Biochemist: The target is a single-stranded DNA-binding protein from Tetrasphaera: MTAKTTPKATLPLTEPAAAGSCNTVLLRGRVSAVEETRVMPSGDELRTLRLVVPRVPVKGRKATVDTIDIACWTAATRRIAGRLGPGDEVAVTGSLHRRFFKTPAGAASRYEVEAAEIRRVSAPPGE

The starting design is a 63-residue minibinder: GLSPEEQAQMEELLRLQDELERLYQENKGRLTREERRRFAGFANYSDARLTARALRKYRRRLR

Predicted structure:
């Protein structure tokens, strides 16, 4: 009998796919602050949520966290963020963006998370 | 290091911010109190897209 033959992979597209990139961030943490909505000169509205995300514990070391600013540029995410407060636990789906700005020492950048979805979550009982 | 694309983004942002600042300083007396308030601290939140939108808005408004 002939050797095992693998079927040719089916080509899924007849034209180049536009979807060759991915930029997805998933976070779960506790809210430490919710800023009031700020209106930019452009008219765009921004609400910033500060999220505290614990790092994976390592035996014999102090527990550490990351504090991550979440930018809410859509009405849906601003509304949800406005209902949150310090201590609420949330799950955030979004994207990571590098923002550039000018300093006295020259150009600088920072990475920010833009929220696509924010959900309040519950911790399981006494696990 | 920045990629060529990232460097271009940075340079465009800086150019747009300088232009918006000049427009603001030259015209702030024609803006409402609310409009001037929106410029306070804007650089901390701006990016090129938002800065360009602000420029288009106020160039039209302030002809």
């Amino acid at each position: 009998m002939t050797a095992k033959t693998t079927p040719k992979a089916t080509l899924p597209l007849t034209e180049p796919a536009a979807a060759g990139s991915c930029n997805t961030v998933l976070l779960r943490g506790r809210v430490s602050a919710v800023e009031e909505t700020r209106v930019m000169p452009s008219g765009d509205e921004l609400r910033t949520l500060r999220l505290v995300v614990p790092r994976v514990p390592v035996k014999g070391r102090k527990a550490t966290v990351d504090t991550i600013d979440i930018a809410c540029w859509t009405a849906a995410t601003r509304r949800i963020a406005g209902r949150l407060g310090p201590g609420d636990e949330v799950a955030v789906t979004g994207s990571l963006h590098r923002r550039f700005f000018k300093t006295p020492a020259g150009a600088a950048s920072r990475y920010e998370v833009e929220a696509a979805e924010i959900r309040r979550v519950s911790a399981p009982p006494g696990e | 290091g920045l990629s060529p694309e990232e460097q271009a983004q940075m340079e465009e942002l800086l150019r747009l911010q300088d232009e918006l600042e000049r427009l603001y300083q030259e015209n702030k007396g024609r803006l409402t109190r609310e409009e001037r308030r929106r410029f306070a601290g804007f650089a901390n939140y701006s990016d090129a897209r938002l800065t360009a939108r602000a420029l288009r808005k106020y160039r039209r408004r302030l002809r």

Where do they meet?

Structural biologist: Binder helix 1 lies against a target strand carrying R98, F100 and K102. Helices 2 and 3 gather around the target's R38 to L46 stretch, where P41 and S42 sit in a loop between strands, with W73 nearby. The structures and all effects on binding come from computational prediction, not from experiment. Each trial alters the best design so far, which we call the parent.

Biochemist: What does M10I+Y58F do in the first trial?

Structural biologist: Predicted affinity falls sharply. In the parent, M10 on helix 1 rests against target F100 and A107, while Y58 on helix 3 meets target P41. The variant cannot be placed reliably, so its contacts are unknown. Branched isoleucine may fit less well than flexible methionine, or the tyrosine hydroxyl may matter.

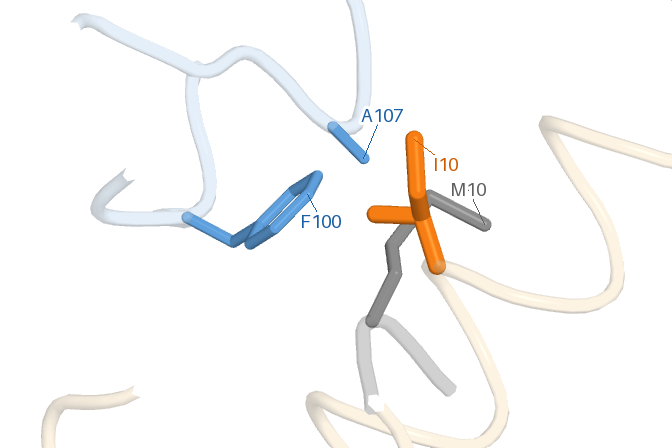
M10I beside target F100 and A107, with the old side chain gray, the new one orange and target residues blue. These views use one predicted model apiece and draw its polar contacts as dashes; a bond that most other predictions lack is treated as absent in the text.

Biochemist: How about F42Y+L50D+R53A?

Structural biologist: That variant is predicted to bind more weakly, and its position is uncertain. The parent's F42 touches target M40 and P41, L50 touches D44 and W73, and R53 forms a salt bridge with D44. Removing a positive charge and adding a negative one beside that aspartate could be unfavorable.

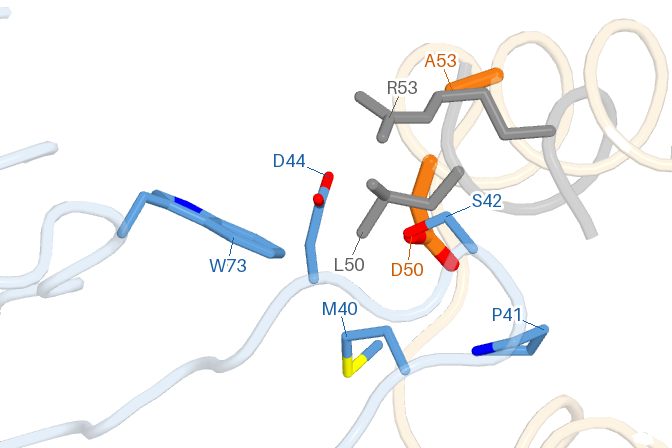
L50D+R53A with target M40, P41, S42, D44 and W73.

Biochemist: And Q9F+F39V?

Structural biologist: Predicted affinity falls, with no dependable arrangement of the complex. Binder Q9 only grazes target F100, whereas F39 on helix 2 lies against target P41. Aromatic rings pair well with proline, so valine may give up useful contact, though this trial cannot separate the changes.

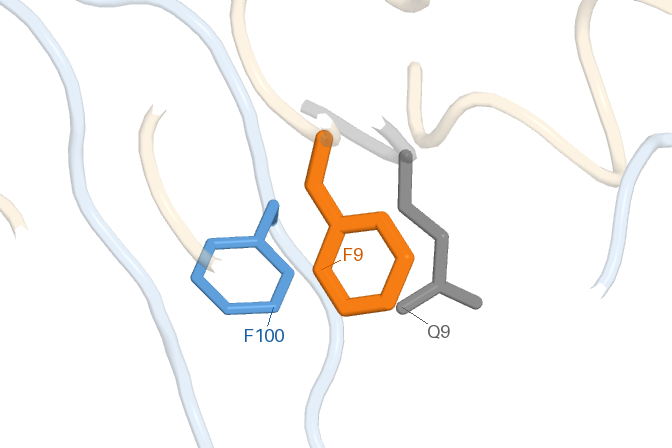
Q9F next to target F100.

Biochemist: What happens near the chain ends with L2Y+Y58K?

Structural biologist: The design is predicted to bind much more weakly. In the parent, loop residue L2 skims target R98 and F100, and Y58 leans on P41. Lysine may be a poor substitute for a ring beside proline, but the new geometry is too uncertain to tell.

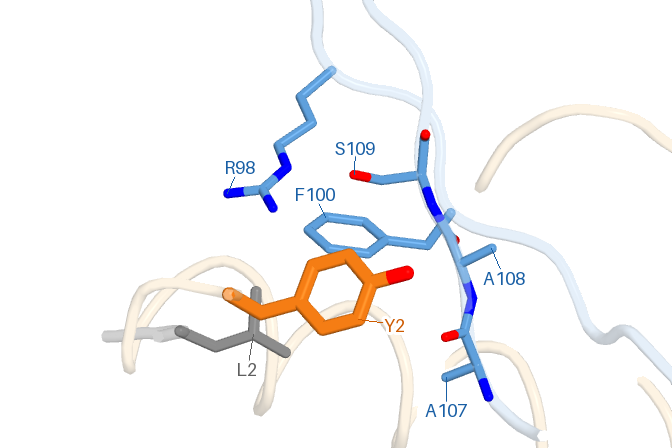
L2Y overlaid on the parent's pose, near target R98, F100 and A107.

Biochemist: What comes of G41N+R53K?

Structural biologist: Predicted affinity rises, and this becomes the parent. Where G41 on helix 2 hardly reached target R38, N41 sits against it and hydrogen-bonds to the backbone of target V39. K53 keeps the salt bridge to target D44 and adds contact with S42. Meanwhile, binder A40 and N44 lose backbone hydrogen bonds to target R38 and R99, respectively, and Y45 leaves target R38. The gains apparently outweigh the losses, though neither change can be credited alone.

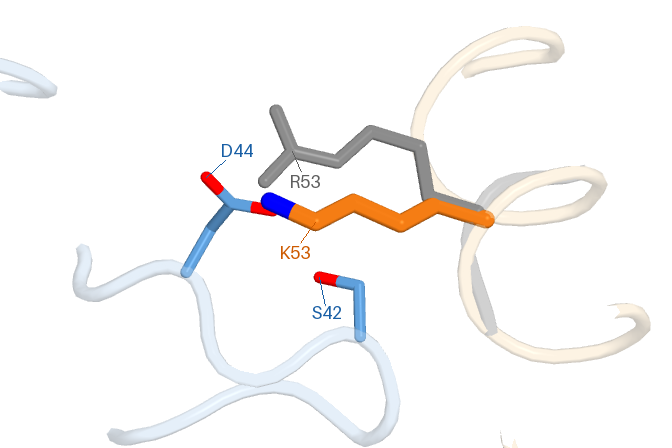
R53K with target S42 and D44.

Biochemist: From that parent, what about L2M+R49Q+K53M?

Structural biologist: Predicted affinity falls steeply, and no reliable pose emerges. The parent's L2 now contacts target F100, while R49 sits at the fringe of target D44 and K53 pairs with it. Neutralizing both positive side chains near that acid is a plausible cause.

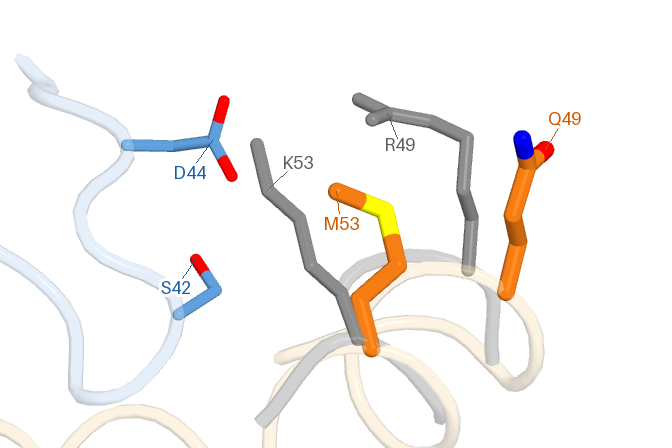
K53M+R49Q overlaid on the parent's pose, beside target S42 and D44.

Biochemist: How does L13F+A54H fare?

Structural biologist: It is predicted to bind far more weakly. Binder L13 lies against target F100, and A54 tucks against the loop at P41 and S42. Both replacements are larger, so crowding is possible, although there is no trustworthy structure to confirm it.

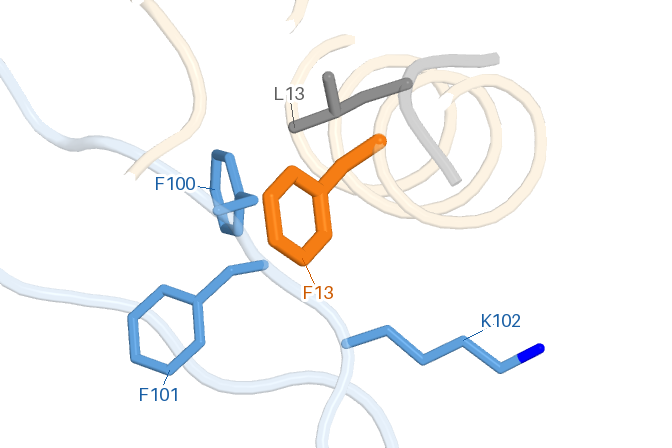
L13F superimposed on the parent's pose, with target F100, F101 and K102.

Biochemist: What does L14D do by itself?

Structural biologist: Predicted affinity falls. L14 on helix 1 lies along target K102, and aspartate keeps that contact while adding a salt bridge. Elsewhere, binder N44 regains its backbone hydrogen bond to target R99, and L2 loses F100. Perhaps the ion pair does not repay the cost of stripping water from aspartate, whereas leucine suits lysine's hydrocarbon stem.

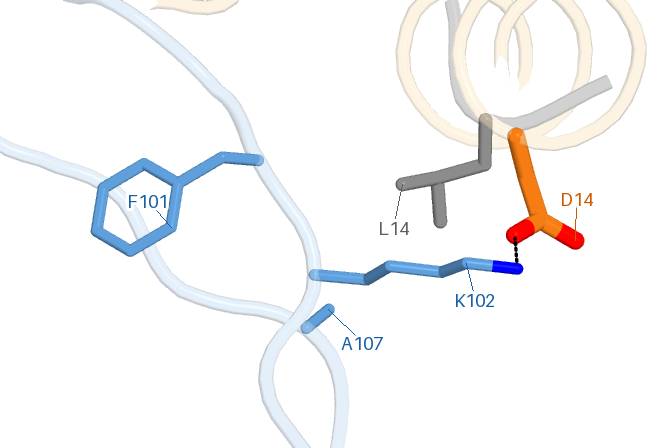
L14D among target F101, K102 and A107.

Biochemist: And L50D+K53R+Y58F, all on helix 3?

Structural biologist: There is a large fall in predicted affinity, with the new contacts unresolved. In the parent, L50 meets target D44 and W73, K53 bridges to D44, and Y58 touches P41. Aspartate could repel D44 and serve the tryptophan poorly, but the other changes may contribute.

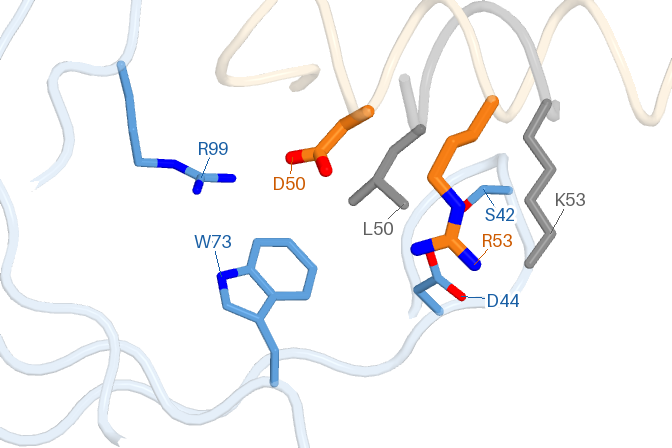
L50D+K53R with target S42, D44, W73 and R99.

Biochemist: What about E6H+L50R?

Structural biologist: The pair is predicted to bind more weakly, without a clear placement. The changes remove the acid that pairs with target R98 and the leucine against D44 and W73. Arginine could in principle attract D44, but any such benefit seems insufficient here.

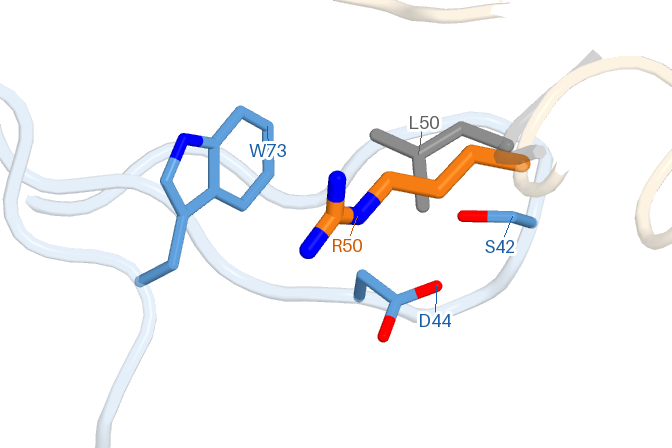
L50R laid onto the parent's pose, near target S42, D44 and W73.

Biochemist: What does F39V do alone?

Structural biologist: Predicted affinity falls, and here the change responsible is clear. Binder F39 rests on target P41, while the valine variant has no well-defined pose. I infer that the shorter side chain cannot replace the ring's broad contact with proline.

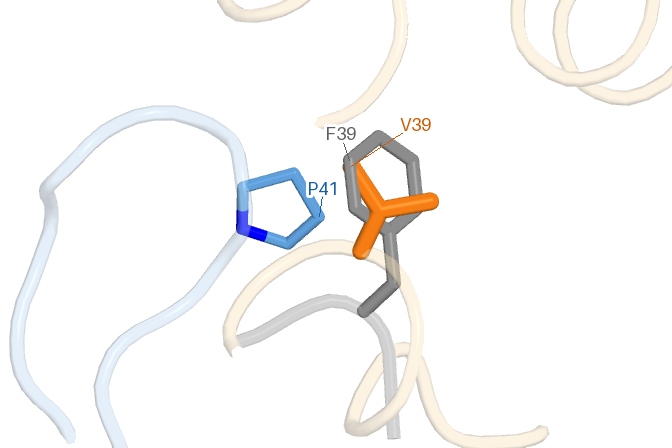
F39V beside target P41.

Biochemist: How does K53S+A54Y compare with the parent?

Structural biologist: It is predicted to bind much more weakly. Serine cannot reproduce lysine's salt bridge to target D44, and tyrosine may be too bulky for alanine's place against P41 and S42. With the variant's placement in doubt, either explanation remains open.

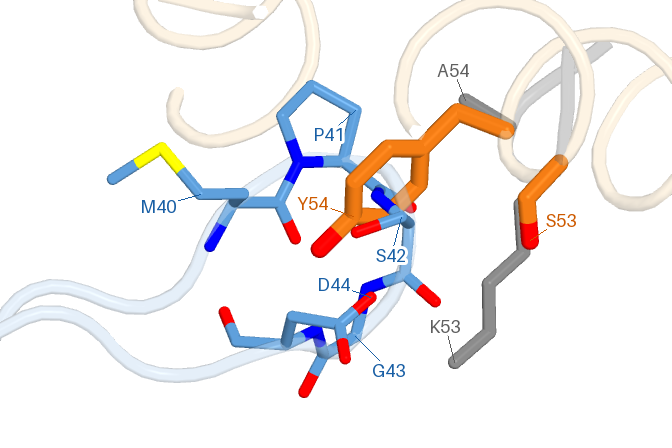
A54Y+K53S overlaid on the parent's pose, along target M40 through D44.

Biochemist: And L13R+Q17E on helix 1?

Structural biologist: Predicted affinity falls. The parent's L13 contacts target F100, and Q17 just brushes K102. Arginine might be unwelcome near that lysine, but the new contacts are too uncertain to explain the result.

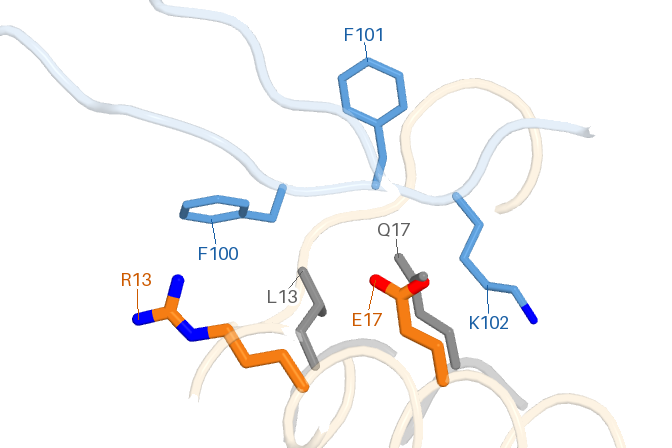
L13R+Q17E facing target F100, F101 and K102.

Biochemist: What happens with F42G?

Structural biologist: This design is predicted to bind more tightly and becomes the parent. F42 on helix 2 lay against target M40 and P41, which glycine scarcely reaches. Lost contact does not explain a gain. Possibly removing the ring, or freeing the backbone, lets neighboring residues settle better.

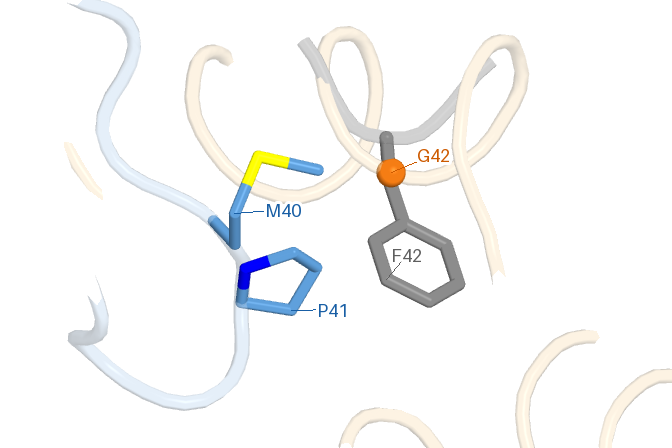
F42G beside target M40 and P41.

Biochemist: What about L23Y+N41G+L50E?

Structural biologist: Predicted affinity falls a long way, leaving no credible pose. Binder L23 has no consistent target contact. N41, however, now touches target R38 and M40 and bonds to the V39 backbone, while L50 meets D44 and W73. Losing the asparagine and putting an acid beside D44 could both hurt.

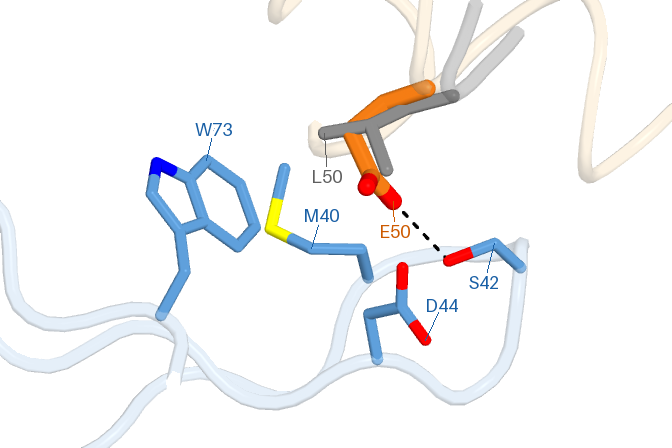
L50E with target M40, S42, D44 and W73.

Biochemist: How does L13E+R38A+T51N turn out?

Structural biologist: Predicted affinity rises, so all three changes carry forward. E13 keeps leucine's contact with target F100 and adds a hydrogen bond to its backbone. Binder R38 touched target V39, whereas A38 touches M40. Position 51 has no persistent contact before or after.

Elsewhere, binder L14 and Q17 gain target F101, L2 and E6 lose contact with F100, and M10 loses A107. Binder D47 also approaches the like-charged target E114. The new hydrogen bond may help, but no change is isolated.

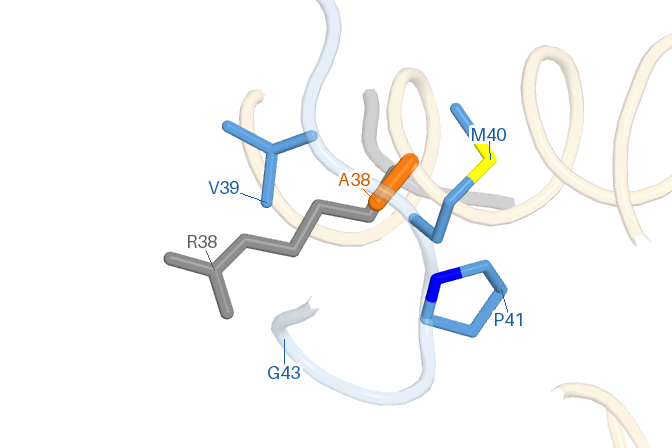
Binder R38A with target V39, M40, P41 and G43.

Biochemist: And E6R+D18H+F39V?

Structural biologist: That combination is predicted to bind far more weakly, with no secure placement. The parent's E6 and D18 form salt bridges to target R98 and K102. Reversing one charge and removing the other probably disrupts both, while F39V again takes the ring away from target P41.

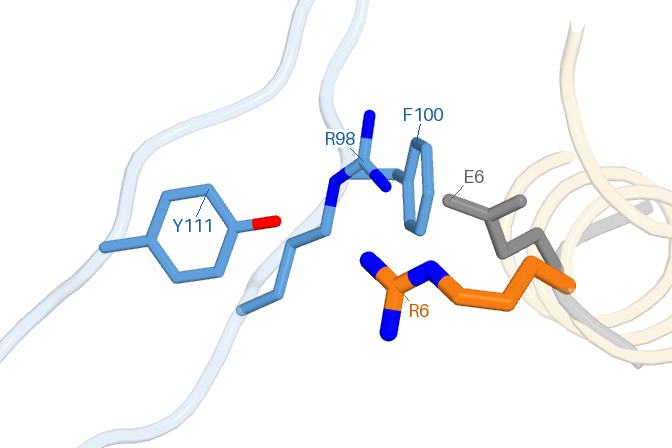
E6R laid onto the parent's pose, near target R98, F100 and Y111.

Biochemist: Which design is best overall?

Structural biologist: The one carrying L13E+R38A+G41N+F42G+T51N+R53K. It is predicted to bind far more tightly than the start, and its interface is modelled with confidence. Its sequence is: GLSPEEQAQMEEELRLQDELERLYQENKGRLTREERRAFANGANYSDARLNAKALRKYRRRLR

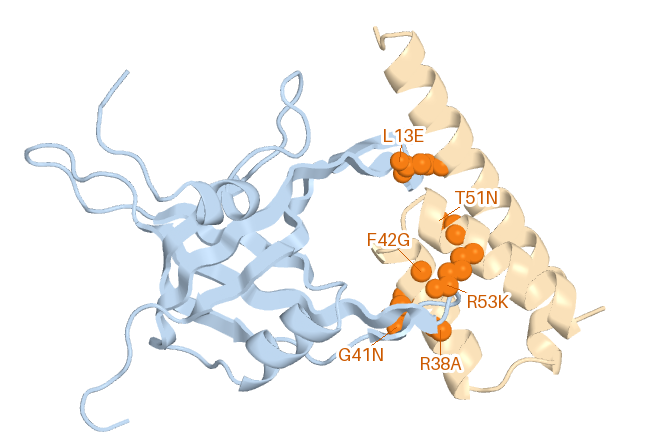
The whole final complex, with the target pale blue, the binder pale orange and side chains that differ from the start as orange spheres.

Biochemist: So what does this target want from a binder?

Structural biologist: Along the target's R98 to K102 strand, the predictions favor nonpolar side chains flanked by acids. Binder M10 meets target F100 and L14 meets F101 and K102, while E6 and D18 pair with R98 and K102. Binder E13 adds a hydrogen bond to the target backbone.

Around the target's P41 loop, they favor an aromatic ring at binder position 39, a hydrogen-bonding asparagine at 41, and small residues at 38, 42 and 54. Binder Y45 and L50 supply hydrophobic surface for target M40 and W73, and K53 supplies a positive charge for D44.

The clearest evidence, from single changes, favors leucine over aspartate at 14, phenylalanine over valine at 39, and glycine over phenylalanine at 42. More tentatively, because those changes come in combinations, the predictions favor avoiding charge at 50, bulk at 54, a neutral residue at 53, and loss of the acids at 6 and 18.